Substitutions in a minibinder against a Sel1 repeat family protein

The binder covers a mostly helical surface on a Sel1 repeat family protein from Gammaproteobacteria, where acidic side chains lie alongside leucines, tyrosines and small polar residues. All structures and binding outcomes here are computed predictions, with no experimental measurement behind them.

Target sequence: MSNNAQELNLAEIEDQLLTTSISTELLTTLKESSVENAEVTELMYQYYLGSNDYKNAIYFLELGDKFNDSYAQLCLASLYQQGQYCPQDDQRSLSLFEKAAQNGEAEAQYQIGATLLLDGNNQEDIEQGLYWLNESFLNGNDDSKELLDNFYA

Starting binder, 65 residues: MRRPTARERGIRFIKRMLAGAEPVPDEILEASRREIEDLIEDPDASVLQLEALARLYVRQVRERQ

Predicted complex (target, then binder):
């Protein structure tokens, strides 16, 4: 089918991601479209993550970061922290966690908050850690509440 | 009470997503949900893979509502 036919039918593409392989022609079209389309980028990294194809997923997660997609930032931060599918880069990982946390991603807020609270060495670290853990709880991460309760016990 | 691991937190989040998605009678979606539930019990399954599959599943359930 020609890529000039019209806008992409995202619902149909999502269905294909669950049931069939995407053709090479469609993948090329989606890759080209993803540069300017955050929703296509999200579908592409979800597809490759779901397929355990982390090298291809990283390409689209990097595009997601450019779109300020907080979940893409969280995933990418985790991948740079682990270094299994890309060279480990702790500084880039921390930067991505911070972006995701600022964008309200509760797991990123938990990670930063827990690190500051448990591994920090001064009062400022403790205060900032408590701040992020409270933000994380407000954004739906109940594990943050448990950590806060343990701190105040 | 010990701090939960990143994997434990990830699995809890995935389960919460599935609980929030009312199942629809659709062969493809039912198979997708079963695959996710099977992978949740697999200690070697990647949380990133699981969460991606769960997010795609939830989007499709929402599309049918």
């Amino acid at each position: 089918m020609s890529n000039n036919a019209q806008e992409l039918n995202l619902a149909e593409i999502e269905d294909q991601l669950l049931t069939t392989s995407i053709s090479t022609e469609l993948l090329t079209t989606l890759k080209e479209s993803s540069v300017e389309n955050a929703e296509v980028t999200e579908l592409m990294y979800q597809y490759y993550l779901g397929s355990n194809d982390y090298k291809n997923a990283i390409y689209f997660l990097e595009l997601g970061d450019k779109f300020n997609d907080s979940y893409a930032q969280l995933c990418l931060a985790s991948l740079y922290q682990q270094g299994q599918y890309c060279p480990q880069d702790d500084q880039r990982s921390l930067s991505l966690f911070e972006k995701a946390a600022q964008n309200g991603e509760a797991e990123a807020q938990y990670q930063i908050g827990a690190t500051l609270l448990l591994d920090g060495n001064n009062q400022e670290d403790i205060e900032q850690g408590l701040y992020w853990l409270n933000e994380s709880f407000l954004n739906g991460n109940d594990d943050s509440k448990e950590l806060l309760d343990n701190f105040y016990a | 009470m010990r701090r939960p691991t990143a994997r434990e937190r990830g699995i809890r989040f995935i389960k919460r997503m599935l609980a929030g998605a009312e199942p629809v009678p659709d062969e493809i979606l039912e198979a997708s949900r079963r695959e996710i539930e099977d992978l949740i019990e697999d200690p070697d399954a990647s949380v990133l893979q699981l969460e991606a599959l769960a997010r795609l599943y939830v989007r499709q359930v929402r599309e049918r509502q």

At the start, binder helix 3 supplies most of the interface, running from target Y54, C75 and L79, past Q46 and G50, to E14 and D15. Binder helix 1 meets the target around E107, Y110 and D143. Each trial makes a substitution in the best design so far, called the template, and is compared with it.

1. Q49R replaces a glutamine in binder helix 3 that rests against target G50 and N52, hydrogen bonding to N52 and to the G50 backbone. If Q49R is introduced, binding is predicted to improve. The arginine keeps the backbone bond and the packing, and also reaches target L49, although the hydrogen bond to N52 goes and binder L48 leaves target Y54. The longer side chain probably covers more surface while still serving the backbone. Q49R enters the template.

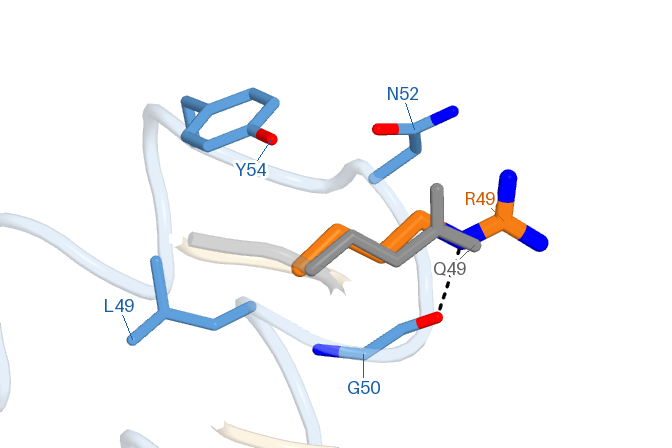
Q49R, with the old side chain in gray, the new one in orange, and target L49, G50, N52 and Y54 in blue. Here and below, any dashes link polar atoms that lie close in one sampled model; only those that persist from model to model count as bonds in the text.

2. R49V puts valine in place of that arginine, which lies along target L49, G50 and N52 and bonds to the G50 backbone. Predicted binding with R49V worsens sharply. The variant cannot be placed reliably on the target, so its contacts are unknown. A short, branched side chain with no hydrogen bond donor probably supplies neither the reach nor the polar contact. R49 stays.

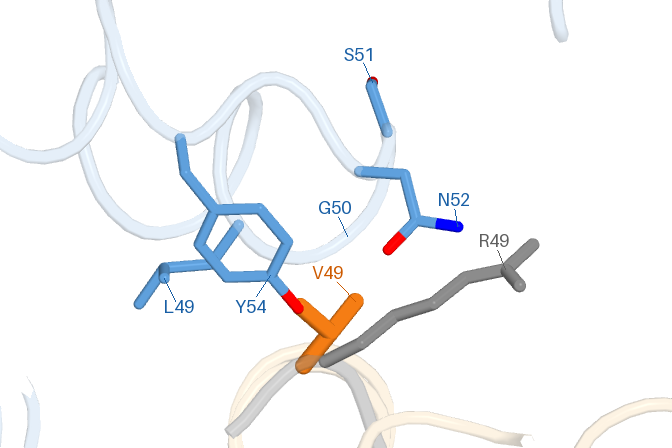
R49V laid onto the template's pose, beside target L49, G50, S51, N52 and Y54.

3. A52G removes a methyl group from binder helix 3 where it sits against target Q46 and L49. For the A52G variant, we'd expect binding to be much weaker than the template's. No dependable binding arrangement emerges. Glycine may leave a gap at a close-fitting spot, and its flexible backbone may also destabilize the helix. The template keeps A52.

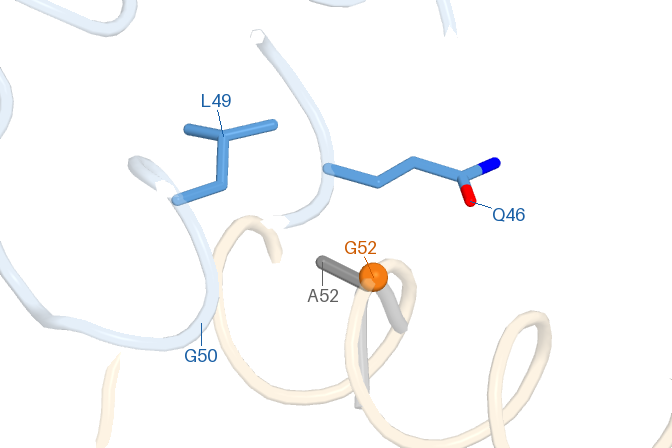
A52G superimposed on the template's pose, with target Q46, L49 and G50.

4. L56F exchanges a helix 3 leucine, in contact with target L18 and Q46, for phenylalanine. There is reason to expect that L56F makes binding far weaker. The binder's position on the target becomes uncertain. Both side chains are hydrophobic, so shape is the likelier cause: a larger, rigid ring may not fit where leucine does. L56 is retained.

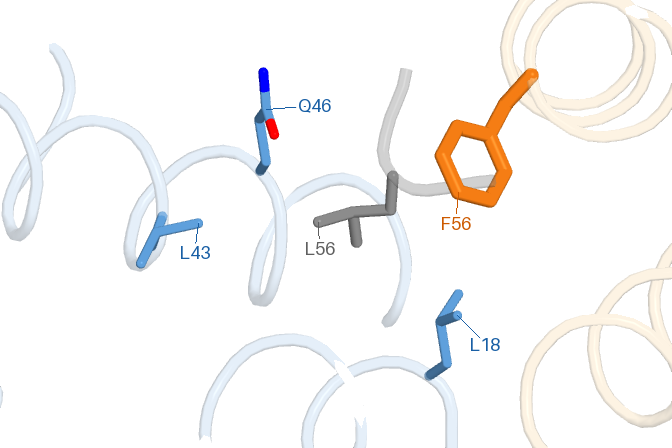
L56F overlaid on the template's pose, near target L18, L43 and Q46.

5. E51F changes a helix 3 glutamate that both leans on target Y71 and hydrogen bonds to it. With E51F, the binder is expected to bind much less tightly. The modelled complex is too uncertain to show contacts. Phenylalanine could in principle stack with a tyrosine, but it cannot replace the glutamate's hydrogen bond, which may be what matters here. E51 stays.

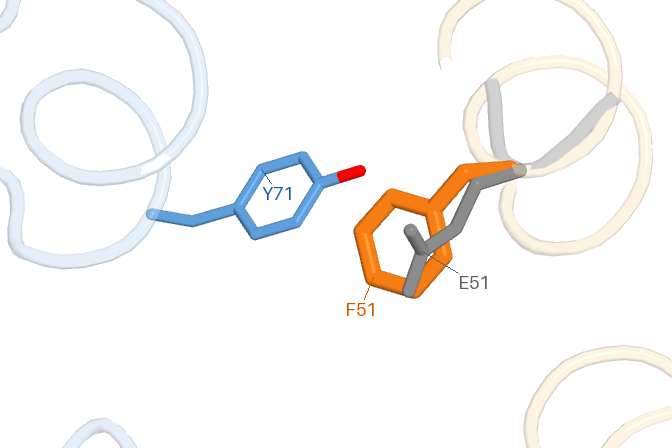
E51F laid onto the template's pose, next to target Y71.

6. R49L substitutes leucine for the binder arginine that spans target L49, G50 and N52 and bonds to the backbone there. Swapping in R49L is predicted to leave a far weaker binder. No well-defined complex results. Leucine favors helices and offers ample nonpolar surface, so the loss suggests that this position needs length and a polar tip as well. The template is unchanged.

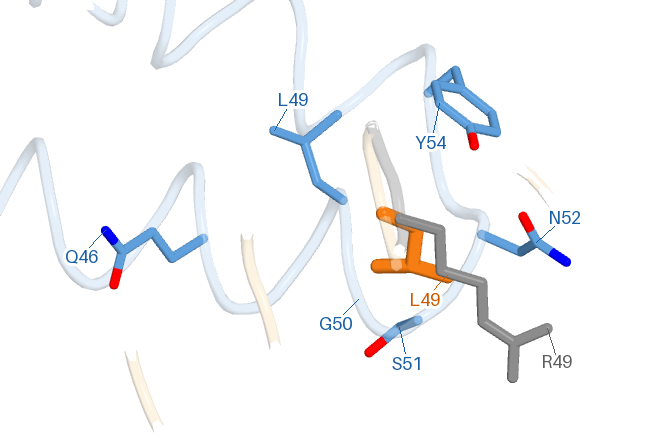
R49L superimposed on the template's pose, among target Q46, L49, G50, N52 and Y54.

7. R49T tries threonine in place of the same arginine, the partner of target L49, G50 and N52. If R49T is introduced, computed binding weakens greatly. The variant has no trustworthy placement on the target. Threonine can donate a hydrogen bond, but its hydroxyl probably sits too close to the binder helix to reach the target G50 backbone. R49 is kept.

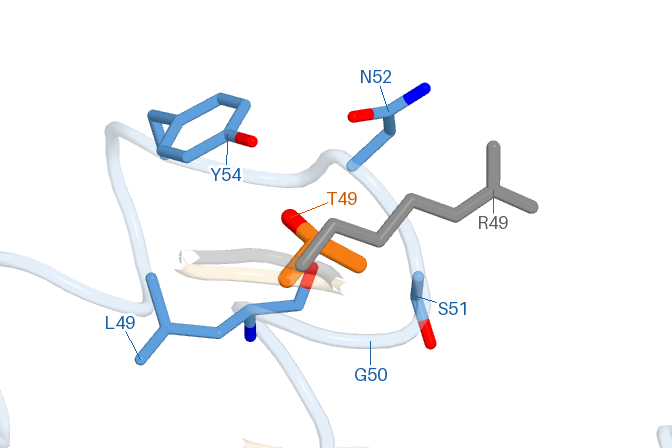
R49T overlaid on the template's pose, with target L49, G50, S51, N52 and Y54.

8. L48I alters a leucine near the start of binder helix 3 that nestles against target C75 and L79. Modelled binding with L48I worsens. The isoleucine still touches target L79, but trades C75 for target L49. Since the two side chains are isomers, the likely cause is that branching next to the backbone fits this hydrophobic patch less well. L48 remains.

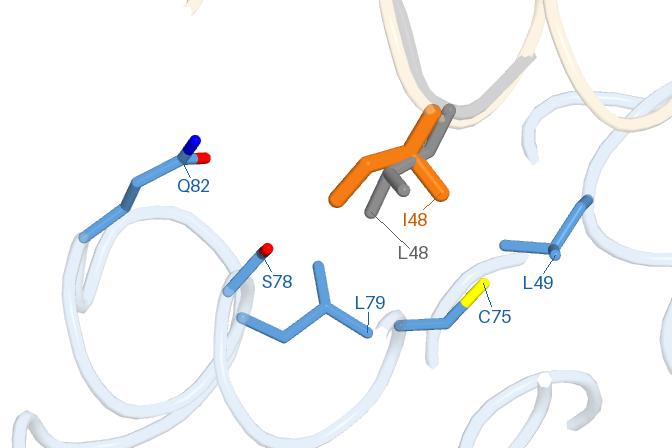
L48I with target L49, C75, S78, L79 and Q82.

9. R49K keeps the positive charge of the binder arginine that contacts target L49, G50 and N52 and hydrogen bonds to the G50 backbone. For the R49K variant, we'd expect binding to be weaker than the template's. Lysine still lies against target G50 and N52, but lacks the backbone bond and the contact with target L49. Its length and polar tip may explain why it costs less than valine, leucine or threonine, yet charge alone apparently cannot stand in for arginine's broad guanidinium group. R49 stays.

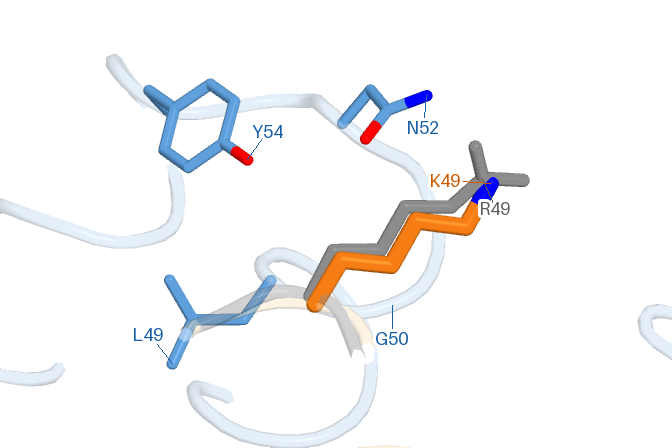
R49K beside target L49, G50, N52 and Y54.

10. L48W places tryptophan where the binder's leucine meets target C75 and L79. There is reason to expect that L48W makes binding weaker. How this variant sits on the target is uncertain, so no new contacts can be assigned. The indole may simply be too bulky for a patch that accommodates leucine. The template keeps L48.

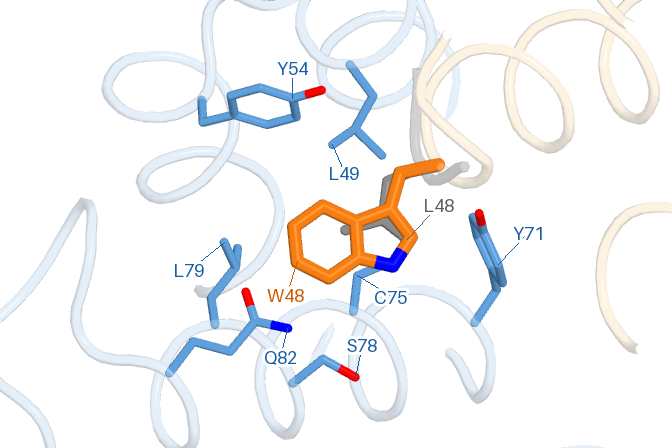
L48W among target L49, Y54, Y71, C75 and L79.

11. R64N replaces the arginine at the far end of binder helix 3, which forms a salt bridge with target D15. With R64N, the binder is expected to bind less tightly. The asparagine makes no persistent contact with the target, and binder E51 loses its packing against target Y71. A shorter, neutral side chain cannot preserve the charge pair, which seems to contribute even at the edge of the interface. R64 is retained.

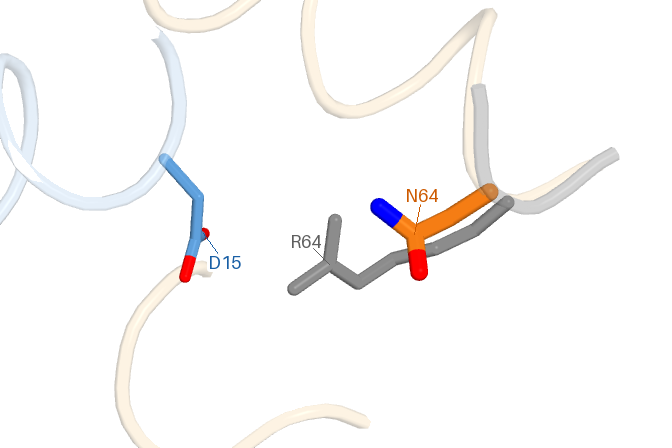
R64N and target D15.

12. F13R changes a phenylalanine in binder helix 1 that has no lasting contact with the target. Swapping in F13R is predicted to give a stronger binder. The arginine forms a salt bridge with target E107, which also pairs with binder R9. The gain plausibly comes from bringing a long, positive side chain within reach of an acidic one from a previously idle position. The template now carries F13R/Q49R.

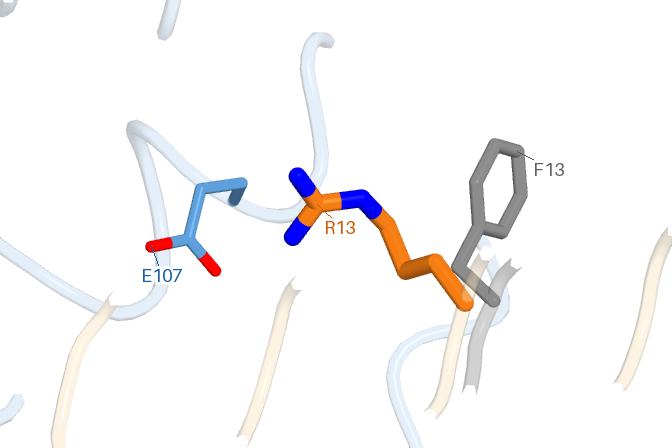
F13R and target E107.

13. R55I puts isoleucine in place of a helix 3 arginine that pairs with target E42 and rests on target Y71. If R55I is introduced, binding is predicted to improve. The isoleucine packs against target Q46 and Y71, and the E42 salt bridge from this position is gone. Elsewhere, binder P4 leaves target D143, binder R59 loses its bridge to target E39, and binder E63 no longer sits near the like charge of target E14. Better nonpolar packing, perhaps helped by reduced repulsion, may outweigh the losses. The template becomes F13R/Q49R/R55I.

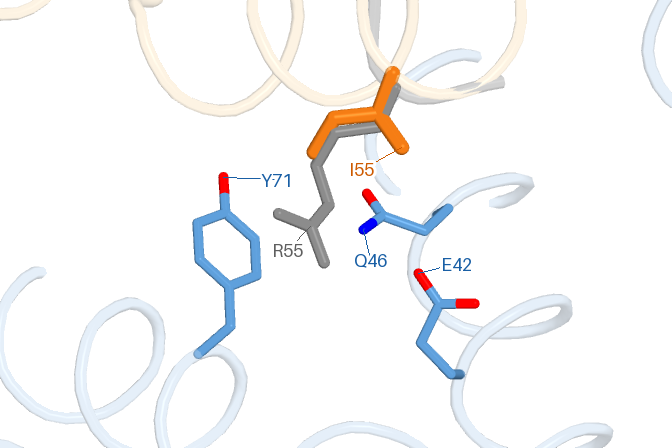
R55I with target E42, Q46 and Y71.

14. A52G is now made in this newer template, where the binder alanine still sits against target Q46 and L49. Predicted binding with A52G worsens by a wide margin. This time the variant can be placed, and the glycine only grazes Q46 and L49. Binder Q60 gains a hydrogen bond to target D15, while binder E63 again approaches target E14. The result supports the idea that the methyl group fills a snug space, though a loss of helix stability remains possible. A52 stays.

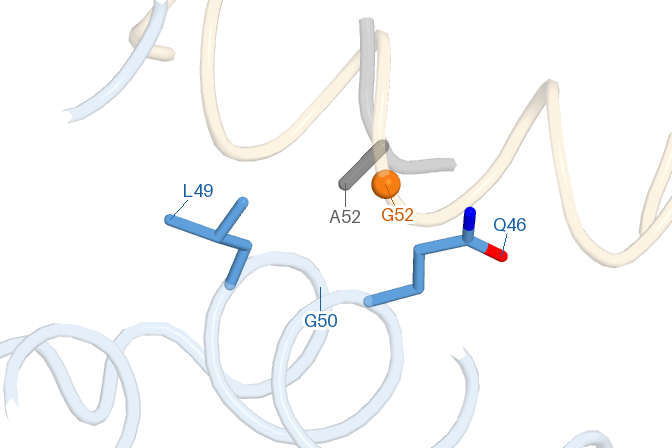
A52G next to target Q46, L49 and G50.

15. Q60R introduces a positive charge at a helix 3 glutamine that touches target E14, D15 and L18. For the Q60R variant, we'd expect binding to be on par with the template's. The arginine keeps contact with E14 and L18 and forms a salt bridge with D15. Binder L48 regains target Y54, but binder R3 loses target L118 and binder E63 comes close to target E14. These changes may cancel, and target D15 already has a partner in binder R64. Q60R is not carried forward.

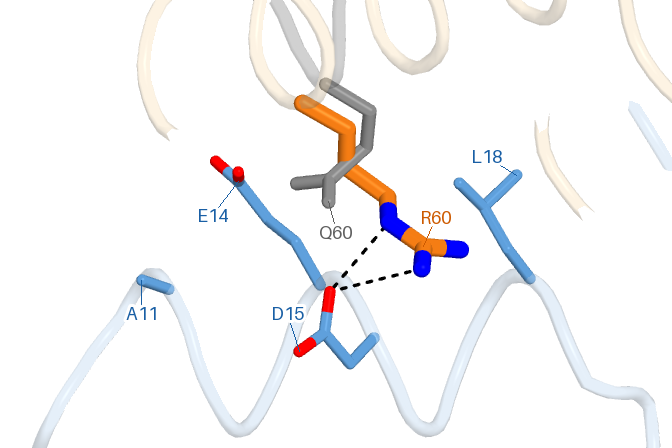
Q60R with target A11, E14, D15 and L18.

16. R9L replaces a helix 1 arginine that forms a salt bridge with target E107 and lies against target Y110 and D143. There is reason to expect that R9L makes binding weaker. Leucine preserves the contacts with Y110 and D143 but cannot pair with E107. Binder R3 gains a salt bridge to target D119, binder R13 packs against E107, and binder L48 touches target L49. These additions apparently do not make up for the lost charge pair. R9 is kept.

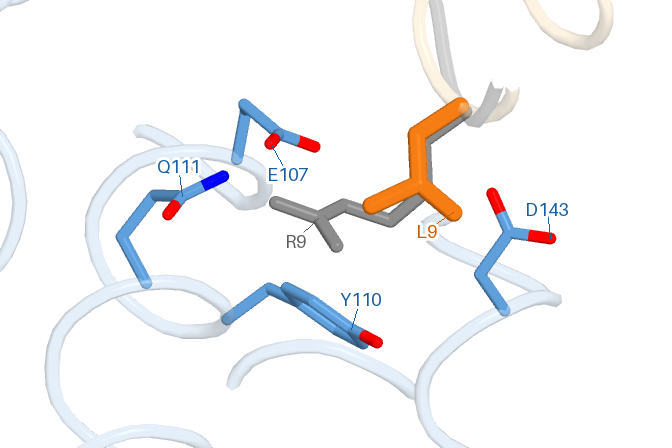
R9L among target E107, Y110, Q111 and D143.

17. R49S substitutes serine for the helix 3 arginine that covers target L49, G50 and N52 and bonds to the G50 backbone. With R49S, the binder is expected to bind far less tightly. The prediction settles on no reliable arrangement. Serine is polar like threonine but unbranched, so insufficient reach is a more likely shared cause than branching. R49 remains in the template.

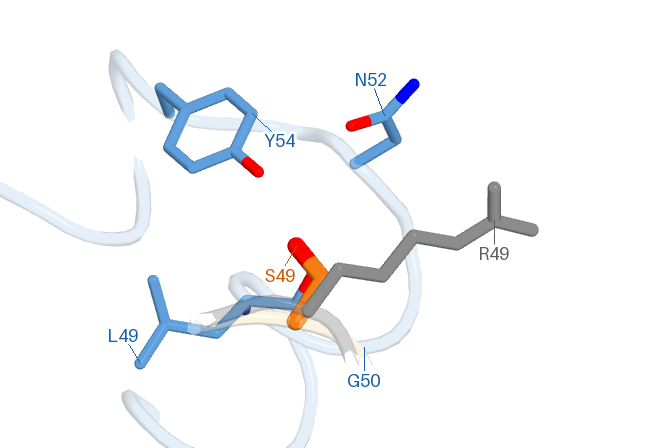
R49S laid onto the template's pose, beside target L49, G50, N52 and Y54.

18. L48V shortens the binder leucine that contacts target C75 and L79. Swapping in L48V is predicted to leave a much weaker binder. Valine touches target L49 and C75 but no longer reaches L79. Like isoleucine, it branches next to the backbone and fails to span C75 and L79 together, and its smaller size may account for the larger loss. L48 stays.

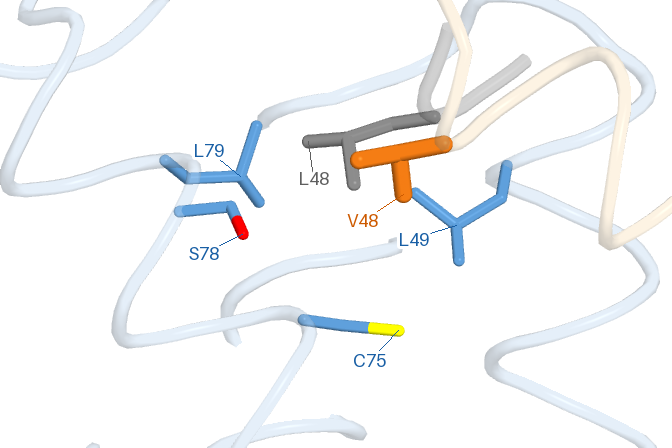
L48V with target L49, C75, S78 and L79.

The best design overall is F13R/Q49R/R55I. It is predicted to bind far better than the starting binder, and its interface is modelled with confidence.

Final binder: MRRPTARERGIRRIKRMLAGAEPVPDEILEASRREIEDLIEDPDASVLRLEALAILYVRQVRERQ

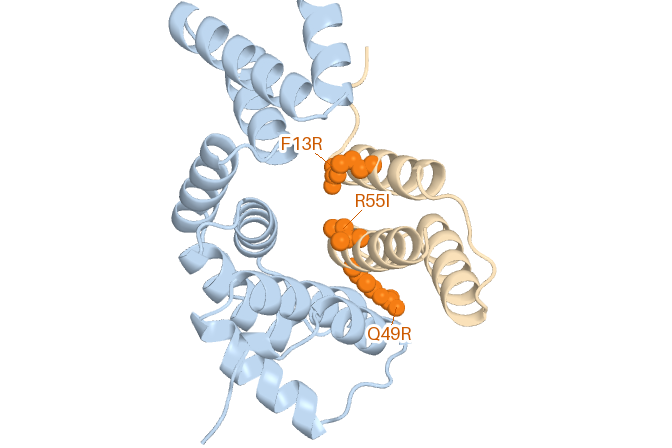
The whole final complex, with the target in pale blue, the binder in pale orange, and the side chains of F13R/Q49R/R55I as orange spheres.

The predictions favor a binder whose helix 3 fits closely across the middle of this site. Binder position 48 prefers leucine, which spans target C75 and L79. Position 49 needs a long side chain with a polar tip, best of all arginine, to lie along target L49, G50 and N52 and hydrogen bond to the G50 backbone. Binder E51 supplies a hydrogen bond to target Y71, while binder A52, I55 and L56 place aliphatic side chains around target Q46. At position 55, that packing is favored over an arginine's salt bridge.

Toward the edges, the predictions favor arginines facing the target's acidic residues: binder R9 and R13 at target E107, and binder R64 at target D15. Binder R12 pairs with target D143 and E146, and binder R59 with target E14 and E42, though no trial tests either position. An extra salt bridge does not always help, since Q60R leaves predicted binding about the same.

On the binder, the predictions argue most strongly against short or nonpolar side chains at 49, glycine at 52, phenylalanine at 51 or 56, and valine at 48. Isoleucine or tryptophan at 48, lysine at 49, and the neutral replacements tried at 9 and 64 carry smaller but clear predicted costs.